# Reading a nanobody interface, one substitution at a time

The surface this nanobody covers is made of an exposed strand, the face of a helix and several neighbouring loops, with hydrophobic side chains lying close to charged ones. It belongs to a bacterial OmpR/PhoB-type domain-containing protein, of which the target sequence may be a single domain.

Target: MSQLVTRQGKKITLKPREYELLEYLMRHAGQVVTRTMLLEDVWDFHFDPQTSVVESHISRLRSKIDRGFPVELLATIRGAGYRLGGD

Starting nanobody: EVQLVESGGGVVQPGRSLRLSCAASGFTFRSYNMHWVRQAPGKGLEWIGNIFYFGIAQYNPSLKSLVTISRDDSTNTLYLQMNSLRAEDTAIYYCARSEKGAIDMSSIDYWGKGTLVTVSS

Folding the sequences together gives this model.
Amino acid sequence: MSQLVTRQGKKITLKPREYELLEYLMRHAGQVVTRTMLLEDVWDFHFDPQTSVVESHISRLRSKIDRGFPVELLATIRGAGYRLGGD
Amino acid sequence: EVQLVESGGGVVQPGRSLRLSCAASGFTFRSYNMHWVRQAPGKGLEWIGNIFYFGIAQYNPSLKSLVTISRDDSTNTLYLQMNSLRAEDTAIYYCARSEKGAIDMSSIDYWGKGTLVTVSS
């Protein structure tokens, strides 16, 4: 579902896969989501593709929703995965 | 007691802008996702959008260029900014809440009583 996203009133334009990633993270707000969960549930990959597809999309999403804002919402939890929002 | 009280409705001319407010009490506002939903006369409910507890908002695609949702956690207030109002925007506008993991209308657990907006020349 292609949607307008705003943060603090600022419009944020996301590509379709970036929005799907954000929506998945929002459904798990405050929870750690593993790379495997993202591969399976956002990309429908049930194998390790040995690519950086998750990492590069996380990076692009972070640059769009967090850069220029005082609080970082999208966290990397080393050794575990990713989290949107606080604990 | 949970309370959601909408305000700012009334009669407005086409093409004008209007900001609705929703005052929240009886719960920890900053921990909940908040929604705006409207119902035009004789129609079903139409989800306008939501704003997550962490401040990212998403919108019904048919309304995306006309509305902006914001929240002020220091005053426990949710806002809906509407621009370029049209007659079809005449509706009762409801404030609603849902828990952190919920992003759609089916997860709303409390509704305000609504505020009427009439767009008329």

Every structure and outcome here is computed, and none is measured. Residues are numbered sequentially along each chain, without an antibody numbering scheme.

At the start, the binder's CDR2 runs alongside the target strand at Thr6 and reaches across to target Met26 and Leu73, while CDR3 meets the helix at target Glu23 and Arg27. The mutants form a ranked series, each compared with the parent sequence, meaning the best design so far.

1. Q: What does G101Q do in CDR3? A: The modelled interaction gets stronger. Glycine only grazes target Arg27, whereas glutamine rests against Arg27 and His28 and hydrogen-bonds to the backbone of Ala29. Binder Phe52 also gains contact with target Ala29. The added side chain seems to fill unused space at the helix end, and G101Q joins the parent sequence.

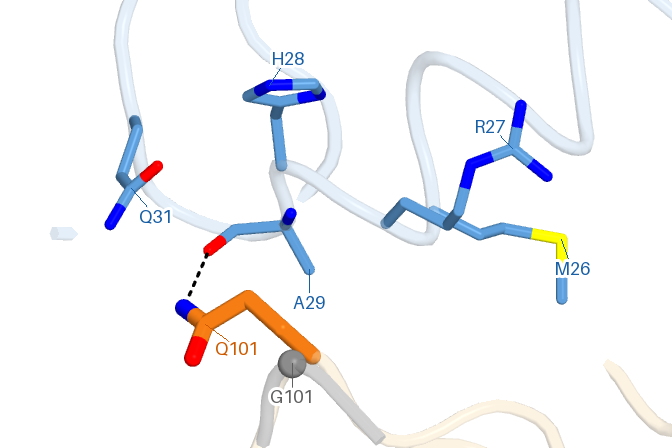
G101Q beside target Arg27, His28 and Ala29, with the old side chain gray, the new one orange and target residues blue. These views use one predicted model apiece and draw its polar contacts as dashes; the text goes by what most predictions agree on, which may be fewer bonds.

2. Q: How does Q58E fare in CDR2? A: The modelled interaction becomes far weaker. Binder Gln58 hydrogen-bonds to target Tyr19, but the mutant cannot be placed reliably. Glutamate has nearly the same shape, so repulsion from nearby target Glu23 is a plausible cause.

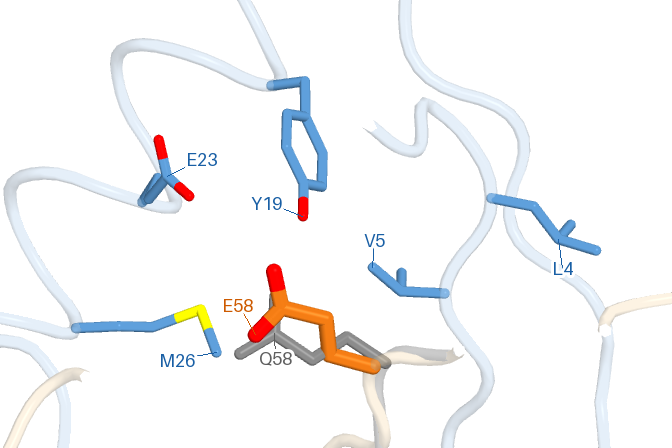
Q58E laid onto the parent's pose, near target Tyr19 and Glu23.

3. Q: What follows from Y53V, also in CDR2? A: A much weaker modelled interaction. The tyrosine lies against target Ala29 and Gly85 and hydrogen-bonds to the backbone of Gly30. With valine, no dependable complex emerges, perhaps because a short, branched side chain cannot span these two loops.

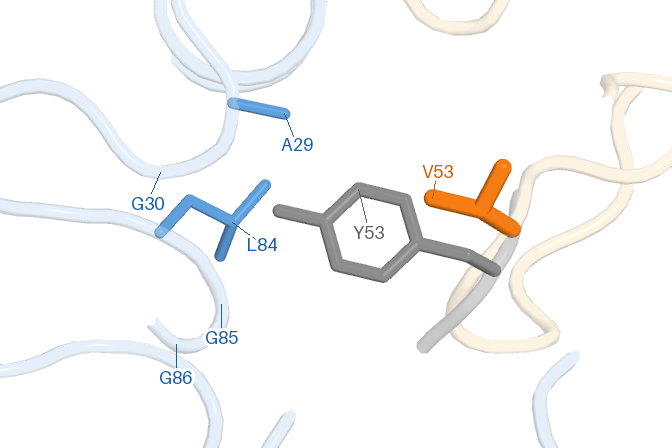
Y53V with target Ala29, Gly30 and Gly85.

4. Q: And Y53K at the same position? A: This mutant weakens the modelled interaction. Lysine keeps no lasting contact with the target, suggesting that length cannot replace a flat ring. Neighbours shift too: binder Phe54 takes over target Ala29 from Phe52, binder Ile56 trades target Ile65 for Met26, and binder Gln101 loses target Arg27.

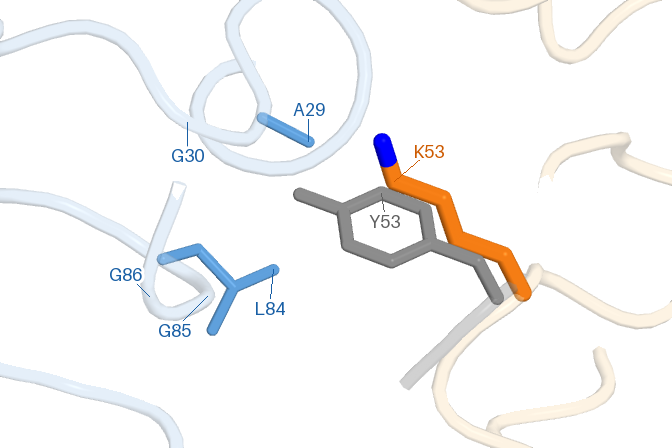
Y53K with target Ala29, Gly30 and Gly85.

5. Q: What happens next door with F52R? A: The modelled interaction stays about level, and the parent sequence stands. Phenylalanine touches target Met26 and Ala29, while arginine touches Met26 and hydrogen-bonds to its backbone. Binder Phe54 and Ile56 also gain target Met26, but binder Gln101 slips off target Arg27 and His28. The gains and losses may cancel.

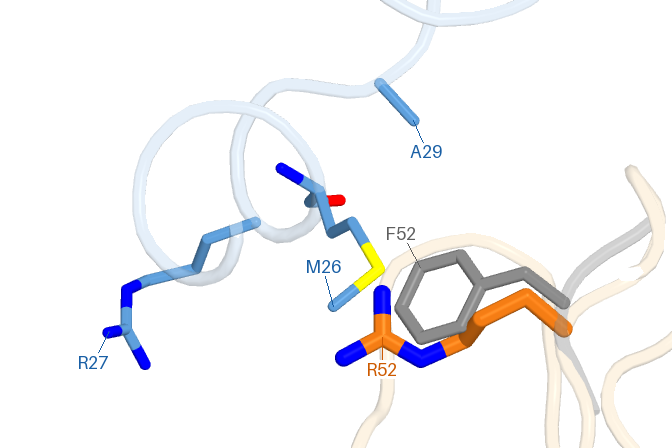
F52R beside target Met26, Arg27 and Ala29.

6. Q: How does CDR2 respond to A57L? A: The modelled interaction weakens sharply. Binder Ala57 forms a backbone-to-backbone hydrogen bond with target Thr6, and the mutant has no trustworthy placement. Leucine offers the same backbone groups, so its bulk may be obstructing the close approach of the chains.

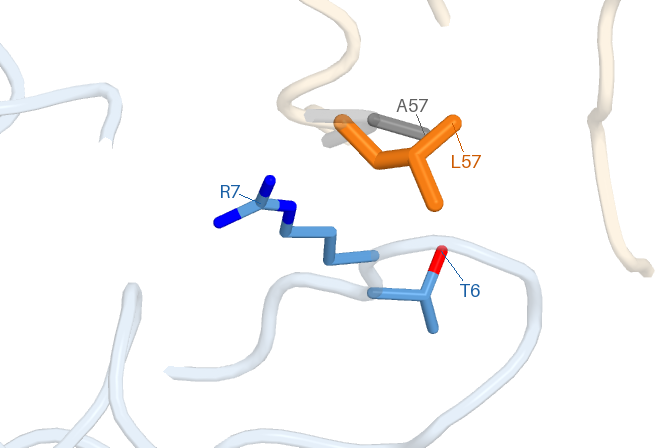
A57L laid onto the parent's pose, beside target Thr6 and Arg7.

7. Q: What is the effect of I56W? A: It leaves the modelled interaction far weaker. This CDR2 isoleucine nestles among target Val5, Arg7, Ile65 and Leu73, a largely hydrophobic pocket. The prediction finds no convincing fit for the mutant, probably because tryptophan is too large for that space.

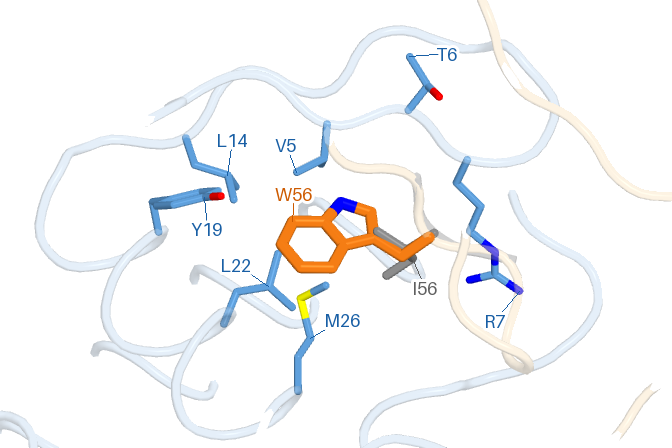
I56W laid onto the parent's pose, near target Val5, Arg7, Leu22 and Met26.

8. Q: Where does F52M lead? A: To a much stronger modelled interaction. Methionine keeps the contact with target Met26 and gives up Ala29. Elsewhere, binder Ile56 reaches target Met26, binder Gln58 hydrogen-bonds to target Glu23, and binder Asp104 forms a salt bridge with target Arg27. A flexible, uncharged side chain may let both loops settle more closely. F52M is carried forward.

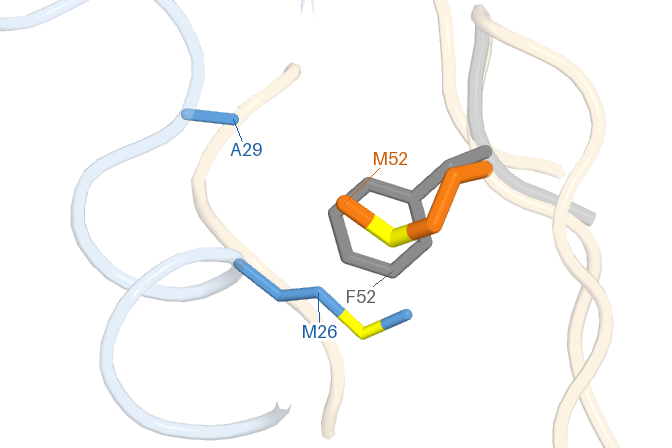
F52M beside target Met26 and Ala29.

9. Q: What does Q101H change? A: The modelled interaction gets weaker. Histidine preserves the contacts with target His28 and Ala29, including the backbone hydrogen bond, but exchanges Arg27 for Gln31. Glutamine's flexible chain may follow the helix end better than a rigid ring does.

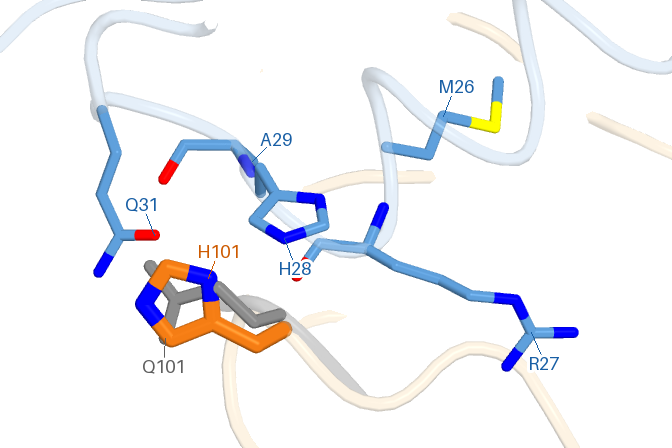
Q101H with target Arg27, His28, Ala29 and Gln31.

10. Q: How about K100S in CDR3? A: The mutant's modelled interaction is weaker. Lysine and serine both merely brush target Met26 and Ala29, and binder Ile56 even gains target Leu22. The contacts do not explain this result.

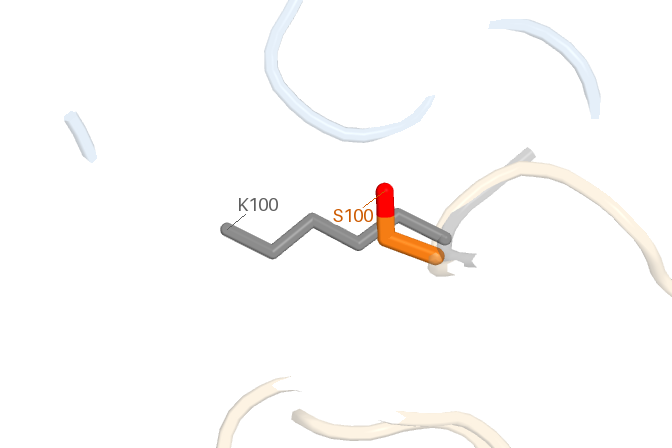
K100S, with no target residue close enough to draw.

11. Q: How does I56L compare? A: The modelled interaction is essentially unchanged. Leucine keeps target Arg7, Met26, Ile65 and Leu73, and swaps Val5 for Leu22. The pocket appears to accept either branching pattern at this size and hydrophobicity. The parent sequence keeps isoleucine.

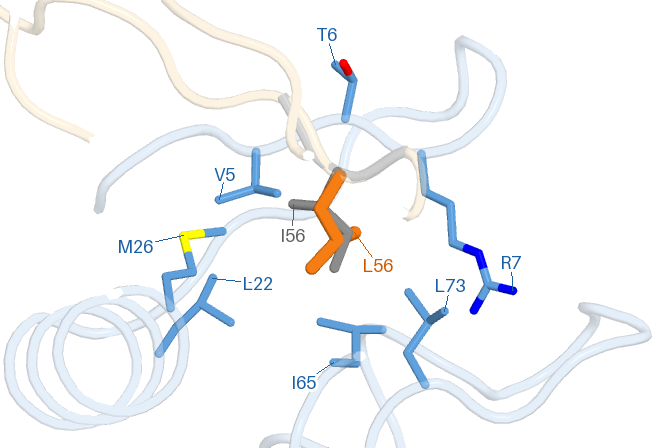
I56L among target Val5, Arg7, Leu22, Met26, Ile65 and Leu73.

12. Q: What comes of Y53F? A: The modelled interaction holds steady, so tyrosine stays. In the current parent, it hydrogen-bonds to the backbone of target Gly85. Phenylalanine loses that bond but still covers target Ala29 and Gly85, implying that the ring matters more than the hydroxyl.

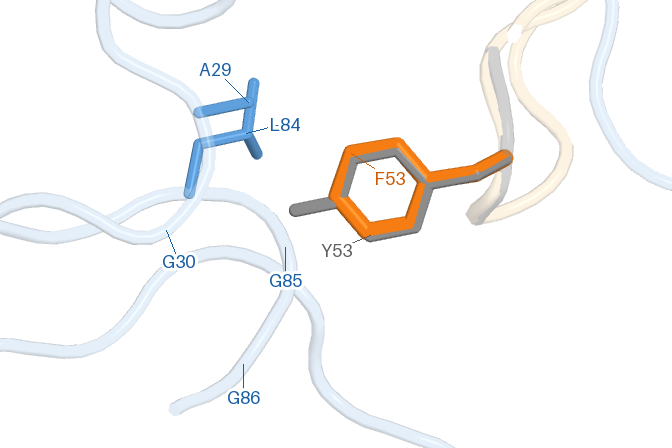
Y53F with target Ala29, Gly30 and Gly85.

13. Q: What does I103L do in CDR3? A: It makes little difference to the modelled interaction and is not retained. Both side chains lie across target Glu23, Met26 and Arg27, and binder Ile56 picks up target Leu22. Either aliphatic shape seems adequate against this helix face.

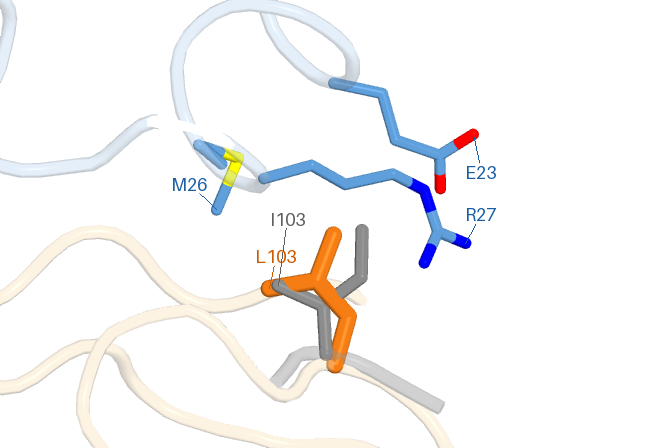
I103L against target Glu23, Met26 and Arg27.

14. Q: How does F54M turn out in CDR2? A: The modelled interaction gets much weaker. Methionine still meets target Leu73 and Leu84 but loses Gly85, while binder Ile56 loses target Met26 and Ile65. The broad phenyl ring may both cover this patch and help seat its neighbour.

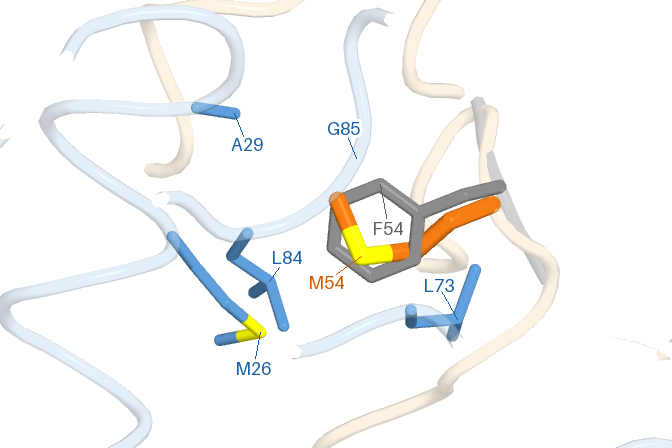
F54M near target Leu73, Leu84 and Gly85.

15. Q: What about I56S? A: There is a steep drop in the strength of the modelled interaction. Isoleucine contacts target Val5, Arg7, Met26, Ile65 and Leu73, whereas the mutant's position on the target is uncertain. Small, polar serine would probably leave the pocket underfilled.

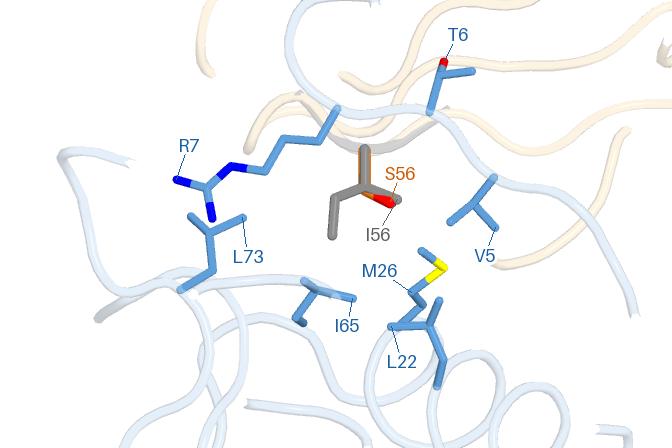
I56S laid onto the parent's pose, among target Val5, Met26, Ile65 and Leu73.

16. Q: What happens with Q58R? A: The modelled interaction strengthens. Arginine keeps the hydrogen bond to target Tyr19 and the contact with Met26, and turns the hydrogen bond with Glu23 into a salt bridge. Binder Phe54 also gains target Met26. Together with Q58E, this suggests a preference for positive charge here. Q58R enters the parent sequence.

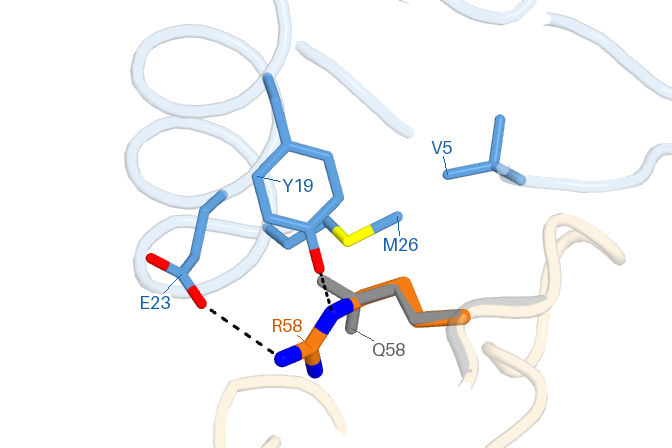
Q58R beside target Tyr19, Glu23 and Met26.

17. Q: How does I56L fare in this new background? A: The modelled interaction again comes out about the same. Leucine retains all of isoleucine's partners and adds target Leu22, while binder Phe54 loses target Met26. This looks like an even redistribution of packing, and isoleucine remains.

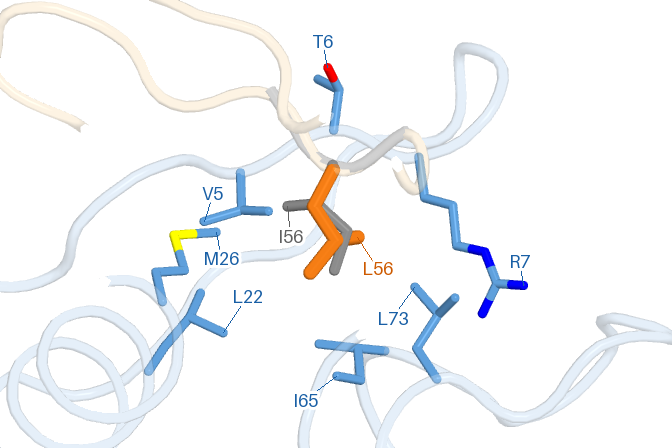
I56L among target Val5, Leu22, Met26, Ile65 and Leu73.

18. Q: And I56Q? A: The modelled interaction is far weaker. Isoleucine's seat among target Val5, Met26, Ile65 and Leu73 gives way to a complex too uncertain to interpret. Glutamine is much closer to it in size than serine is, so the likely cost is burying a polar amide.

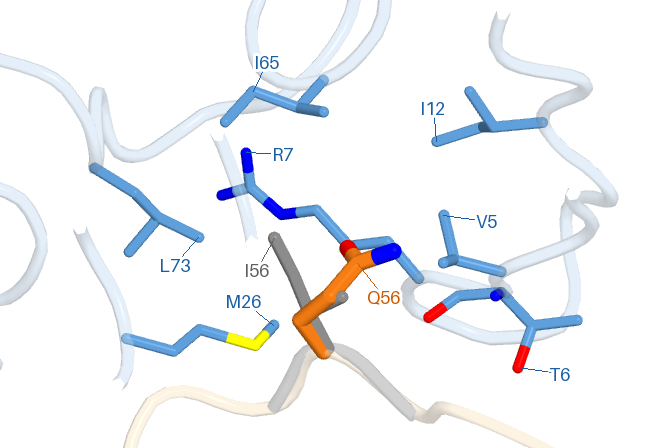
I56Q laid onto the parent's pose, near target Val5, Met26, Ile65 and Leu73.

19. Q: What does M52Y do? A: It greatly weakens the modelled interaction. Tyrosine touches target Met26 as methionine does, but binder Gln101 loses its packing against target Ala29. That small change hardly accounts for the drop, though the comparison with phenylalanine also suggests that a rigid ring fits poorly here.

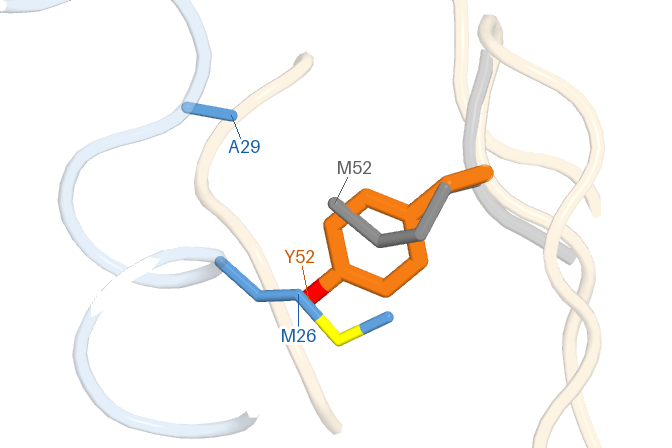
M52Y beside target Met26 and Ala29.

The best design of the series is F52M+Q58R+G101Q. Its interface is confidently predicted, and its modelled interaction is far stronger than that of the starting nanobody.

Final nanobody: EVQLVESGGGVVQPGRSLRLSCAASGFTFRSYNMHWVRQAPGKGLEWIGNIMYFGIARYNPSLKSLVTISRDDSTNTLYLQMNSLRAEDTAIYYCARSEKQAIDMSSIDYWGKGTLVTVSS

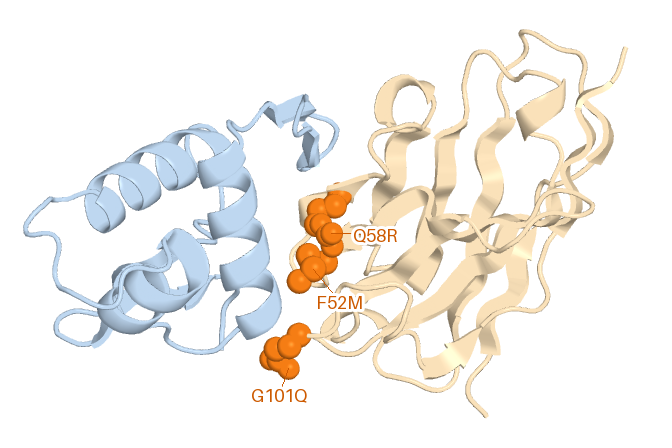
The final complex, with the target pale blue, the binder pale orange and side chains that differ from the start as orange spheres.

For this target, the predictions favor a hydrophobic core in the binder's CDR2. That means flexible methionine at 52 against target Met26, an aromatic ring at 53 over target Ala29 and Gly85, and phenylalanine at 54 against target Leu73, Leu84 and Gly85. Binder position 56 takes isoleucine or leucine to fill the pocket, and either also serves at 103 on the helix.

Around that core, they favor matched polar partners. Small binder Ala57 pairs with the backbone of target Thr6, a residue that binder Tyr59 also engages. Binder Arg58 meets target Tyr19 and Glu23, binder Gln101 bonds to the backbone of target Ala29, and binder Asp104 pairs with target Arg27, although binder positions 59 and 104 are not varied here.

In the binder, the predictions argue against aromatic rings at 52, losing the rings at 53 or 54, oversized or polar residues at 56, leucine's bulk at 57, negative charge at 58, serine at 100, and glycine or histidine at 101.